# Designing a minibinder against PqaA

A tyrosine in a loop of PqaA, a protein from Enterobacterales, marks one end of a site that also takes in an N-terminal strand and a neighboring helix. The 72-residue starting binder pairs its first strand with that strand and rests other side chains on the helix. All structures and binding changes here are a computational model's predictions, not measurements.

Target sequence: MKSLRIVPNTSHYSIKQITEESLVTFINRFQDKKTLPQVFGIIQHNLLTVYFSEEPIKVVRWTATNPNARDFRYACGIRYHPLTIDIPANNRVNITLNEPVTGWEATYIEATFDDGYVATTQVYITPDDKYAQTAPPSVNTACQTLPGRGLGENDIADGA

Starting binder: HPEPVPTLRFVAHSESPKPAGIAVDLGLSRDDEGRAVYTIRKDGRSKRVLVDYNDPDIIRKLADAILEFAAQ

Predicted structure:
């Protein structure tokens, strides 16, 4: 049983607090012999359907945009923005992803459950048929494109 | 052959000087003596930590271990 949690926009201080919160709920489910909540996405072009194995108490759409490169690393100035959406009927939601005219948009869906457990989909990048021809230029020491890598190194790009 | 364990993949979009932030797999299981064992995995490396639920600082210590391990 595997669950995913993407945590957006973390600072030095906030990463530890959020890690502790995730550990508490993860450990509690293990001790109570409960299954981990599943948040599962199926994408067809820009149409995302998300399934939840349990009823969530909060659902958030997280988005980030890059008009210049298919690169969503924090060090490159990318920030995710939340939009709380209605709790889905039948533990399913249909989401139309935006396809920007210029550049790319990254989207993932976050669900909070009644014990405070948080799980997410992977990151989905739109448009899905437009690829960078060259690696993005390095902006600074923290935002460098390494040889042989097209999209940078943040693990949000694992979903891309 | 190890028994499958519940696993949390934890991925942080972070200001860390490492370019990708933090990505680890977190597993929680029991050993032969019934003790809770916490396993942190990254890039083929792993670390095991015994979970002492009588320690009032155990959550802080586990979080520290995750963040330290992820930064290696």
């Amino acid at each position: 049983m595997k669950s995913l949690r993407i945590v957006p926009n973390t600072s030095h201080y906030s990463i530890k607090q959020i890690t502790e919160e995730s550990l508490v709920t993860f450990i509690n489910r293990f001790q109570d012999k409960k299954t981990l909540p599943q948040v599962f996405g199926i994408i067809q072009h820009n149409l995302l359907t998300v399934y939840f194995s349990e009823e969530p108490i909060k659902v958030v759409r997280w988005t980030a945009t890059n008009p210049n490169a298919r690169d969503f690393r924090y060090a490159c100035g990318i920030r995710y923005h939340p939009l709380t959406i209605d709790i889905p009927a039948n533990n399913r939601v249909n989401i139309t992803l935006n396809e920007p005219v210029t550049g790319w948009e990254a989207t993932y869906i976050e669900a909070t459950f009644d014990d405070g457990y948080v799980a997410t989909t992977q990151v989905y990048i739109t448009p899905d048929d437009k690829y960078a021809q060259t690696a993005p230029p390095s902006v600074n020491t923290a935002c460098q494109t390494l040889p042989g890598r097209g999209l940078g190194e943040n693990d949000i790009a694992d979903g891309a | 052959h190890p028994e499958p364990v519940p696993t949390l993949r934890f991925v942080a979009h972070s200001e860390s000087p490492k370019p990708a932030g933090i990505a680890v797999d977190l597993g929680l299981s029991r050993d032969d003596e019934g003790r809770a064992v916490y396993t942190i995995r990254k890039d083929g490396r792993s670390k095991r930590v015994l979970v002492d639920y009588n320690d009032p600082d155990i959550i802080r210590k586990l979080a520290d271990a995750i963040l330290e391990f992820a930064a290696q």

Each round mutates the best design so far and is compared with it.

## Round 1: Ile59→Thr, Asp64→Pro

In the binder's helix, Ile59 touches target Glu20 and Val24, and Asp64 forms a salt bridge with target Lys16. The result is a predicted loss, so the starting design stays. Thr59 contacts target Leu23 and Val24, but Pro64 has no steady partner. Losing the bridge may hurt, as may placing proline in a helix.

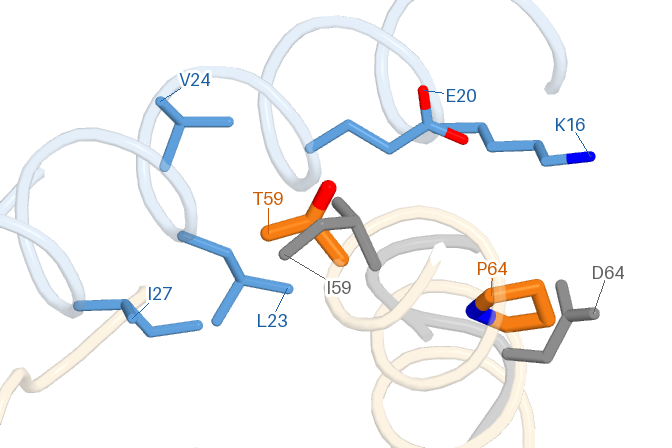
Ile59→Thr and Asp64→Pro near target Lys16, Glu20 and Val24, with old side chains gray, new ones orange and target residues blue. These views use one predicted model apiece and draw its polar contacts as dashes; a bond that most other predictions lack is treated as absent in the text.

## Round 2: His13→Gln, Pro19→Leu

His13, on the binder's first strand, hydrogen-bonds to the backbone of target Asn9, Phe72 and Tyr74; loop residue Pro19 only grazes the target. The new design is superior by the score and is carried forward. Gln13 bonds to the backbone of target Asn9, Phe72 and Ile78, while Leu19 reaches target Ile15. Either the flexible amide or the added hydrophobic contact could be responsible.

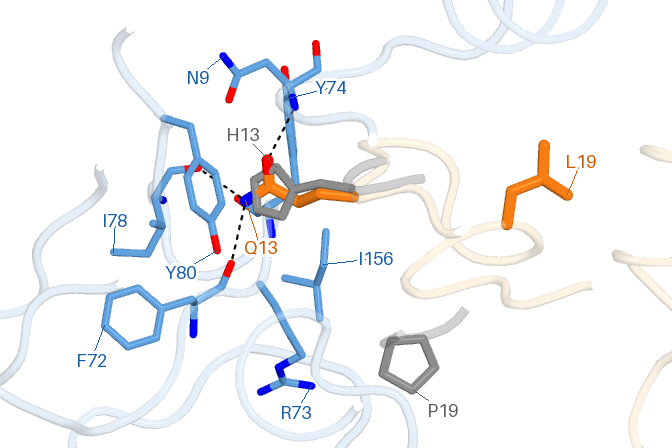
His13→Gln and Pro19→Leu, with target Asn9, Phe72, Tyr74 and Ile78.

## Round 3: Pro6→Ala, Arg9→Asp, Ser16→Asp

On the binder's first strand, Pro6 touches target Phe30 and Leu36, and Arg9 lies against target Leu4. Loop residue Ser16 brushes target His12. These mutations are predicted to stabilize the complex and are kept. Ala6 meets target Phe26, Asp9 forms a salt bridge with target Lys2, and Asp16 rests on target His12. Binder Val5 gains a backbone bond to target Met1, suggesting that removing proline extends the strand pairing.

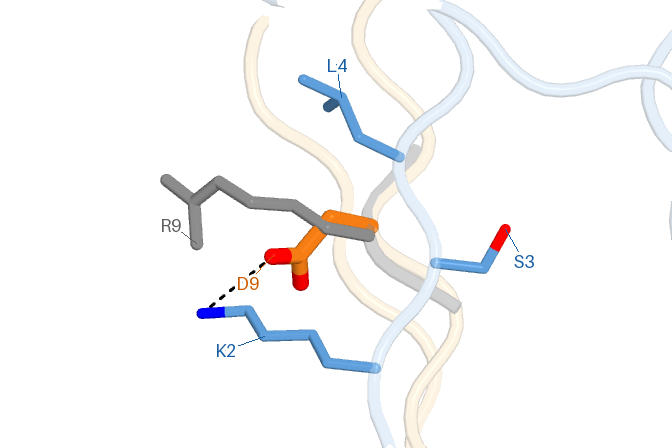
Arg9→Asp beside target Lys2, Ser3 and Leu4.

## Round 4: Ala6→Lys, Leu8→Tyr, Ala63→Leu

Binder strand residues Ala6 and Leu8 both contact target Phe26, and helix residue Ala63 touches target Glu20. A large predicted loss follows, and the mutations are dropped. Tyr8 hydrogen-bonds to target Ser22 and Leu63 meets target Lys16 and Thr19, but Lys6 makes little contact. Backbone bonds to target Met1 disappear, so the added bulk may pry the strand end away.

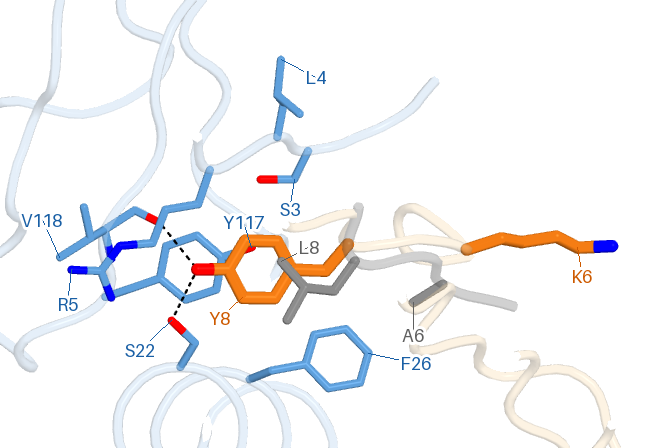
Leu8→Tyr and Ala6→Lys, with target Ser3, Ser22, Phe26 and Tyr117.

## Round 5: Gln13→Glu, Val24→Gly, Leu26→Ile

Binder Gln13 sits among target Pro8, Tyr74 and Tyr80. On the second strand, Val24 has no steady partner and Leu26 touches target Phe26. This variant is inferior by the score and is set aside. Ile26 adds target Phe30, but Glu13 loses the packing and the bonds to target Asn9, Phe72 and Ile78 that its side chain made. A carboxylate cannot donate to backbone carbonyls as an amide can, and Gly24 may also weaken the sheet.

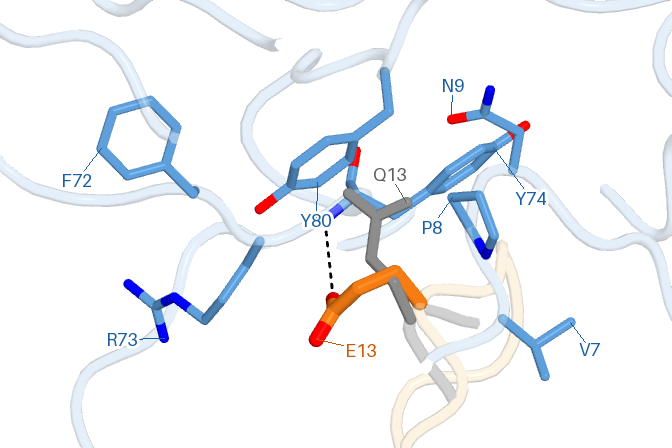
Gln13→Glu among target Pro8, Asn9, Phe72, Tyr74 and Tyr80.

## Round 6: Asp9→Arg, Tyr38→Phe

Binder Asp9 holds the salt bridge to target Lys2, while Tyr38, on the third strand, hardly reaches target Ile27. The pair brings a predicted gain and joins the best design so far. Arg9 gives up the bridge but keeps the backbone pairing. Phe38 settles on target Leu23, and binder Leu28 regains target Phe26 and Ile27. Better hydrophobic packing plausibly outweighs the lost charge pair.

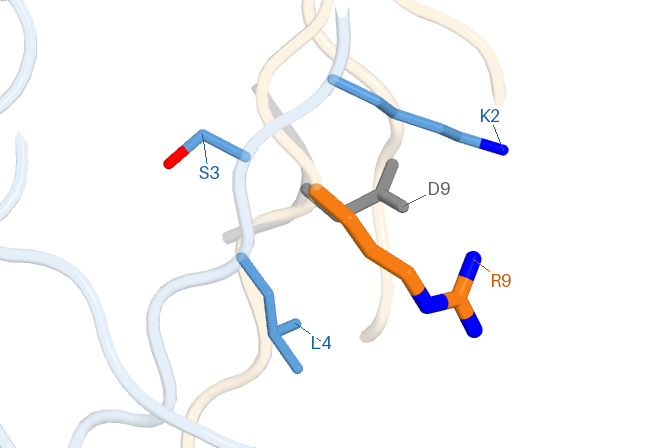
Asp9→Arg beside target Lys2, Ser3 and Leu4.

## Round 7: Val5→Trp, Glu15→Arg

Binder strand residue Val5 touches target Phe30. Loop residue Glu15 contacts target Ser11 and Tyr74 and bonds to the backbone of target Thr10 and His12. The score is essentially unchanged, and neither mutation is kept. Trp5 spreads over target Met1, Phe26, Phe30 and Leu36, while Arg15 trades the His12 bond for one to target Tyr74. Gains and losses may cancel.

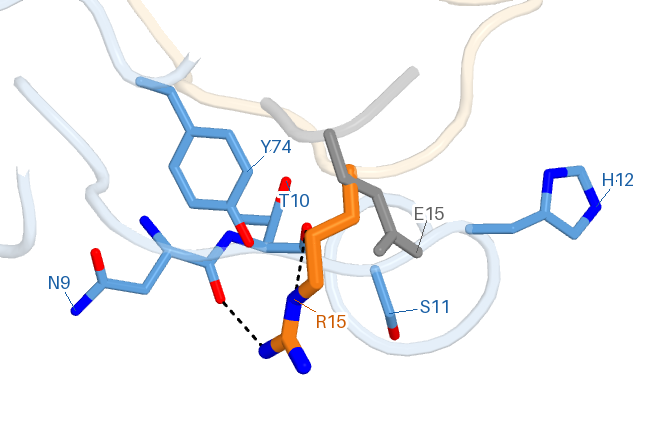
Glu15→Arg near target Thr10, Ser11, His12 and Tyr74.

## Round 8: Arg9→Ile, Leu26→Tyr, Tyr53→Gln

Binder Arg9 pairs with target Ser3 and Arg5, Leu26 now only skims target Phe26, and loop residue Tyr53 contacts target Ile27 and Gln31. The combination is predicted to destabilize the complex and is discarded. Ile9 preserves the pairing, and Gln53 loses its contacts. Tyr26 reaches target Phe26 and Phe30 but may crowd binder Leu28, which lets go of target Phe26 and Ile27.

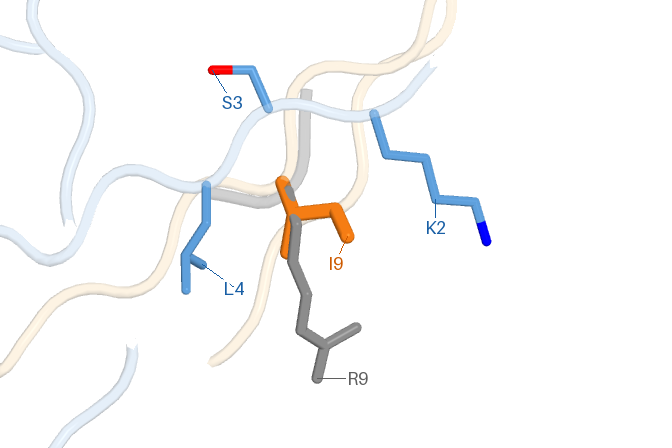
Arg9→Ile beside target Lys2, Ser3 and Leu4.

## Round 9: Tyr53→Ser, Ile59→Phe

Binder Tyr53 hydrogen-bonds to target Gln31, and Ile59 lies on target Glu20, Leu23 and Val24. No clear gain or loss is predicted, so the best design so far stands. Ser53 has no steady contact, while Phe59 extends to target Ile27. Either Tyr53 contributes little or the new ring compensates.

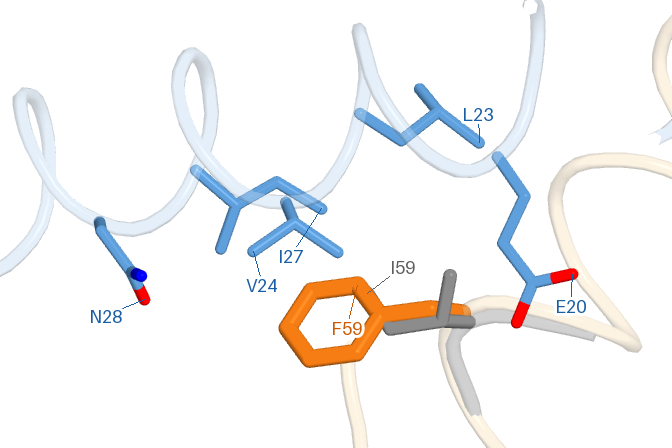
Ile59→Phe against target Glu20, Leu23, Val24 and Ile27.

## Round 10: Phe38→Trp, Leu67→Ala

Binder Phe38 rests on target Leu23, and helix residue Leu67 on target Ile15 and Lys16. The variant is far inferior by the score and is dropped. Trp38 shifts to target Phe26 and Ile27, and Ala67 loses contact. An oversized ring, a hydrophobic gap or both could explain the result.

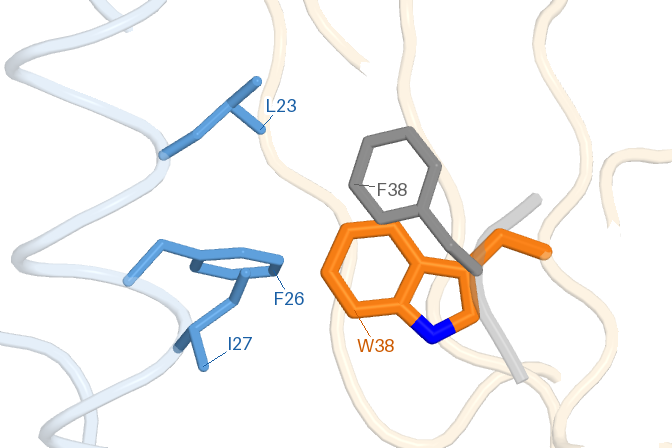
Phe38→Trp near target Leu23, Phe26 and Ile27.

## Round 11: Ser14→Gly, Glu15→Leu, Leu62→Phe

Binder loop residues Ser14 and Glu15 hydrogen-bond to target Thr10, and Glu15 also to the backbone of target His12. Helix residue Leu62 grazes target Leu23 and Ile27. The outcome is a predicted loss, and nothing is kept. Phe62 packs against target Ile27, but Gly14 and Leu15 hold Thr10 by backbone alone and the His12 bond disappears. This loop seems to favor polar side chains.

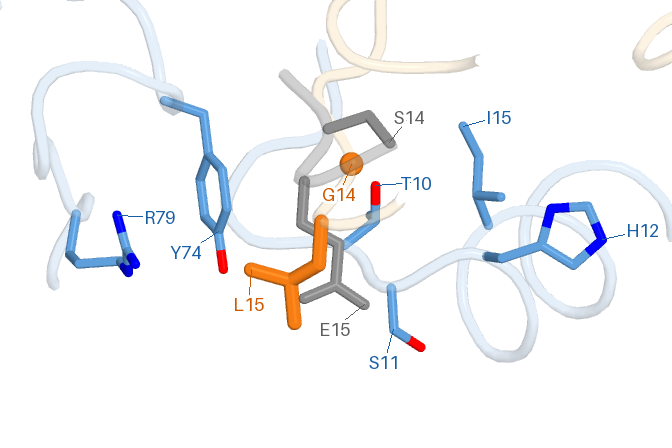
Glu15→Leu and Ser14→Gly near target Thr10, Ser11, His12 and Tyr74.

## Round 12: Gln13→Gly, Tyr53→Phe

Binder Gln13 bonds to the backbone of target Asn9, Phe72 and Ile78, and Tyr53 to target Gln31. Together the mutations are predicted to destabilize the complex, so both are left behind. Phe53 keeps its packing without the hydrogen bond, while Gly13 retains only a backbone bond to target Thr10. Since Ser53 was tolerated in round 9, the emptied pocket is the likelier cause.

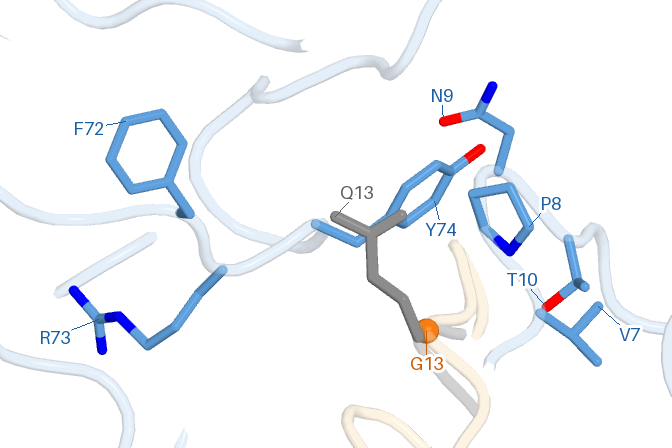
Gln13→Gly among target Pro8, Asn9, Thr10, Phe72 and Tyr74.

## Round 13: Ala6→Leu, Thr7→Ile, Tyr53→Leu

Binder Ala6 touches target Phe26, Thr7 pairs with target Met1 and Ser3, and Tyr53 contacts target Ile27 and Gln31. The variant is about level by the score and is not adopted. Leu6 adds target Phe30 and Leu36, Ile7 keeps the pairing, and Leu53 touches only Gln31. These positions appear to tolerate aliphatic side chains.

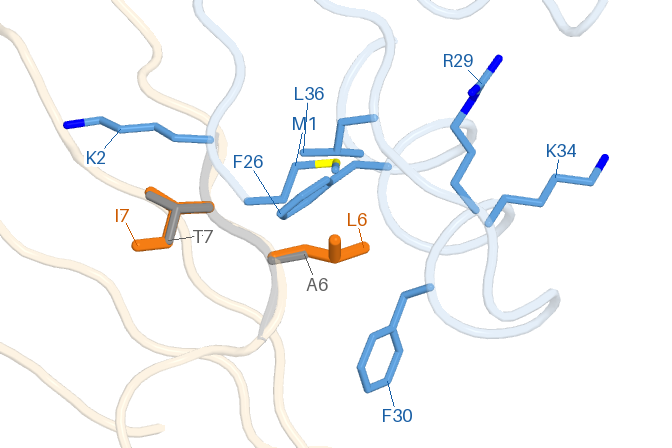
Thr7→Ile and Ala6→Leu near target Met1, Lys2, Phe26, Phe30 and Leu36.

## Round 14: Gln13→Leu, Leu26→Met, Leu28→Ala

Binder Gln13 bonds into the target's loops. On the second strand, Leu26 skims target Phe26, and Leu28 covers target Phe26, Ile27 and Phe30. The predicted loss is large, and the mutations are discarded. Leu13 touches target Pro8 and Tyr80 but cannot form side-chain hydrogen bonds, Met26 adds little, and Ala28 loses Ile27. Both the polar pocket and the helix packing probably suffer.

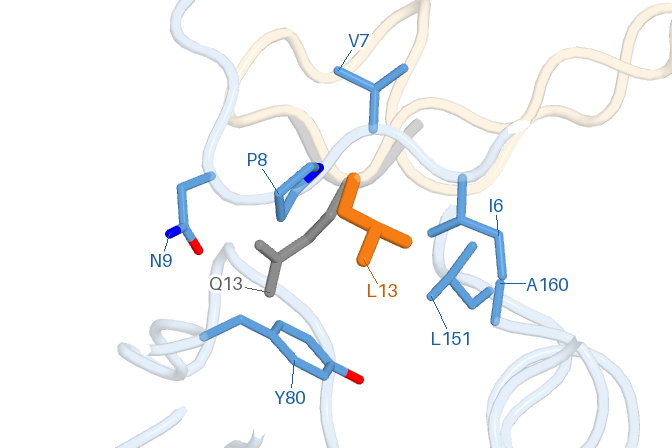
Gln13→Leu among target Ile6, Val7, Pro8 and Tyr80.

## Round 15: Glu15→Leu, Arg60→Gln

Binder Glu15 bonds to target Thr10 and His12, while helix residue Arg60 only brushes target Lys16 and Glu20. The pair is predicted to destabilize the complex strongly and is not kept. Leu15 retains only target Tyr74, and binder Ser14 loses its bond to Thr10. Gln60 remains peripheral, which points toward the loop, though Arg60 could matter in ways the contacts miss.

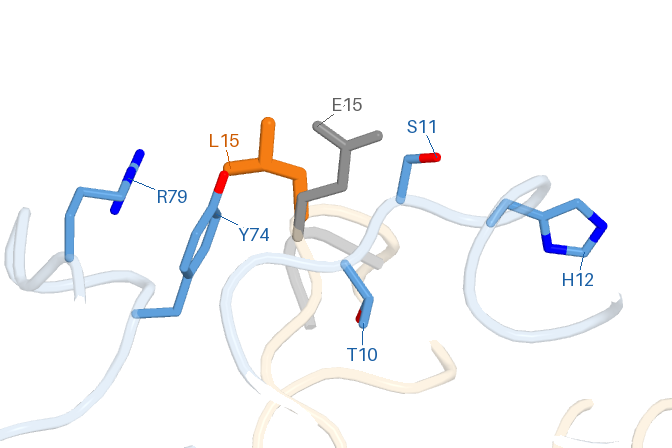
Glu15→Leu near target Thr10, Ser11, His12 and Tyr74.

## Round 16: Ala12→His, Asp16→Ser, Asp64→Asn

Binder strand residue Ala12 touches target Ile15, Asp16 hydrogen-bonds to target His12, and Asp64 pairs with target Lys16. By the score this variant is far inferior, and it is dropped. Binder His12 still meets Ile15, but Ser16 loses contact and Asn64 replaces the salt bridge with a hydrogen bond. Binder Ser14 and Glu15 also lose bonds, perhaps because the bulkier histidine displaces their loop.

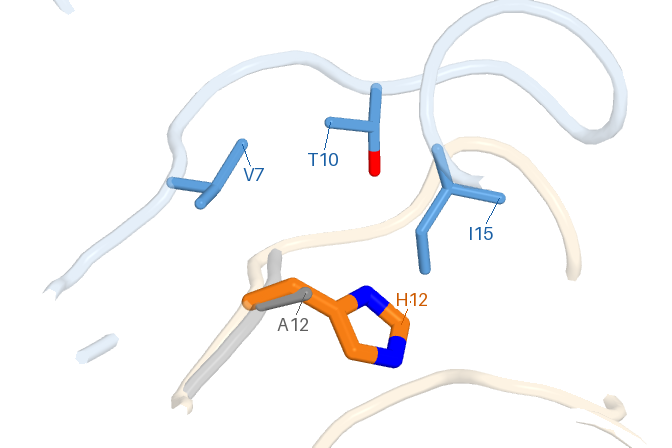
Ala12→His near target Val7, Thr10 and Ile15.

## The resulting design

The best design comes from round 6 and carries Pro6→Ala, His13→Gln, Ser16→Asp, Pro19→Leu and Tyr38→Phe. It is far superior to the start by the score, and its interface is predicted with confidence.

Final binder: HPEPVATLRFVAQSEDPKLAGIAVDLGLSRDDEGRAVFTIRKDGRSKRVLVDYNDPDIIRKLADAILEFAAQ

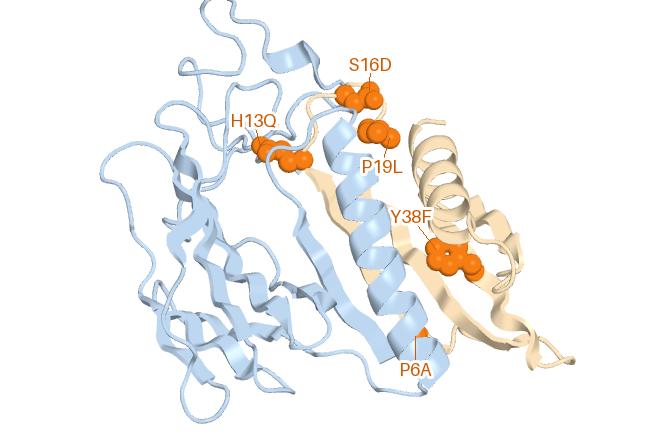
The final complex, with the target pale blue, the binder pale orange and side chains that differ from the start as orange spheres.

## What the target wants

The predictions favor a binder strand, positions 7 to 13, paired by backbone with the target's N-terminal segment. Position 9 needs no salt bridge. At position 13 they favor glutamine, which fills the pocket by target Tyr74 and Tyr80 and bonds to its backbone. Polar residues at positions 14 to 16 suit target Thr10 and His12.

Along the target helix, they favor hydrophobic binder side chains: Leu19 and Leu67 on target Ile15, Phe38 and Ile59 on target Leu23, and Leu8 and Leu28 on target Phe26. Binder Asp64 complements target Lys16, while position 53 appears more forgiving.

Because mutations came in groups, individual effects remain inferences. The predictions argue against glutamate, glycine or leucine at binder position 13, leucine at 15, proline in the helix, alanine at 28 or 67, and larger rings at 8, 12 or 38.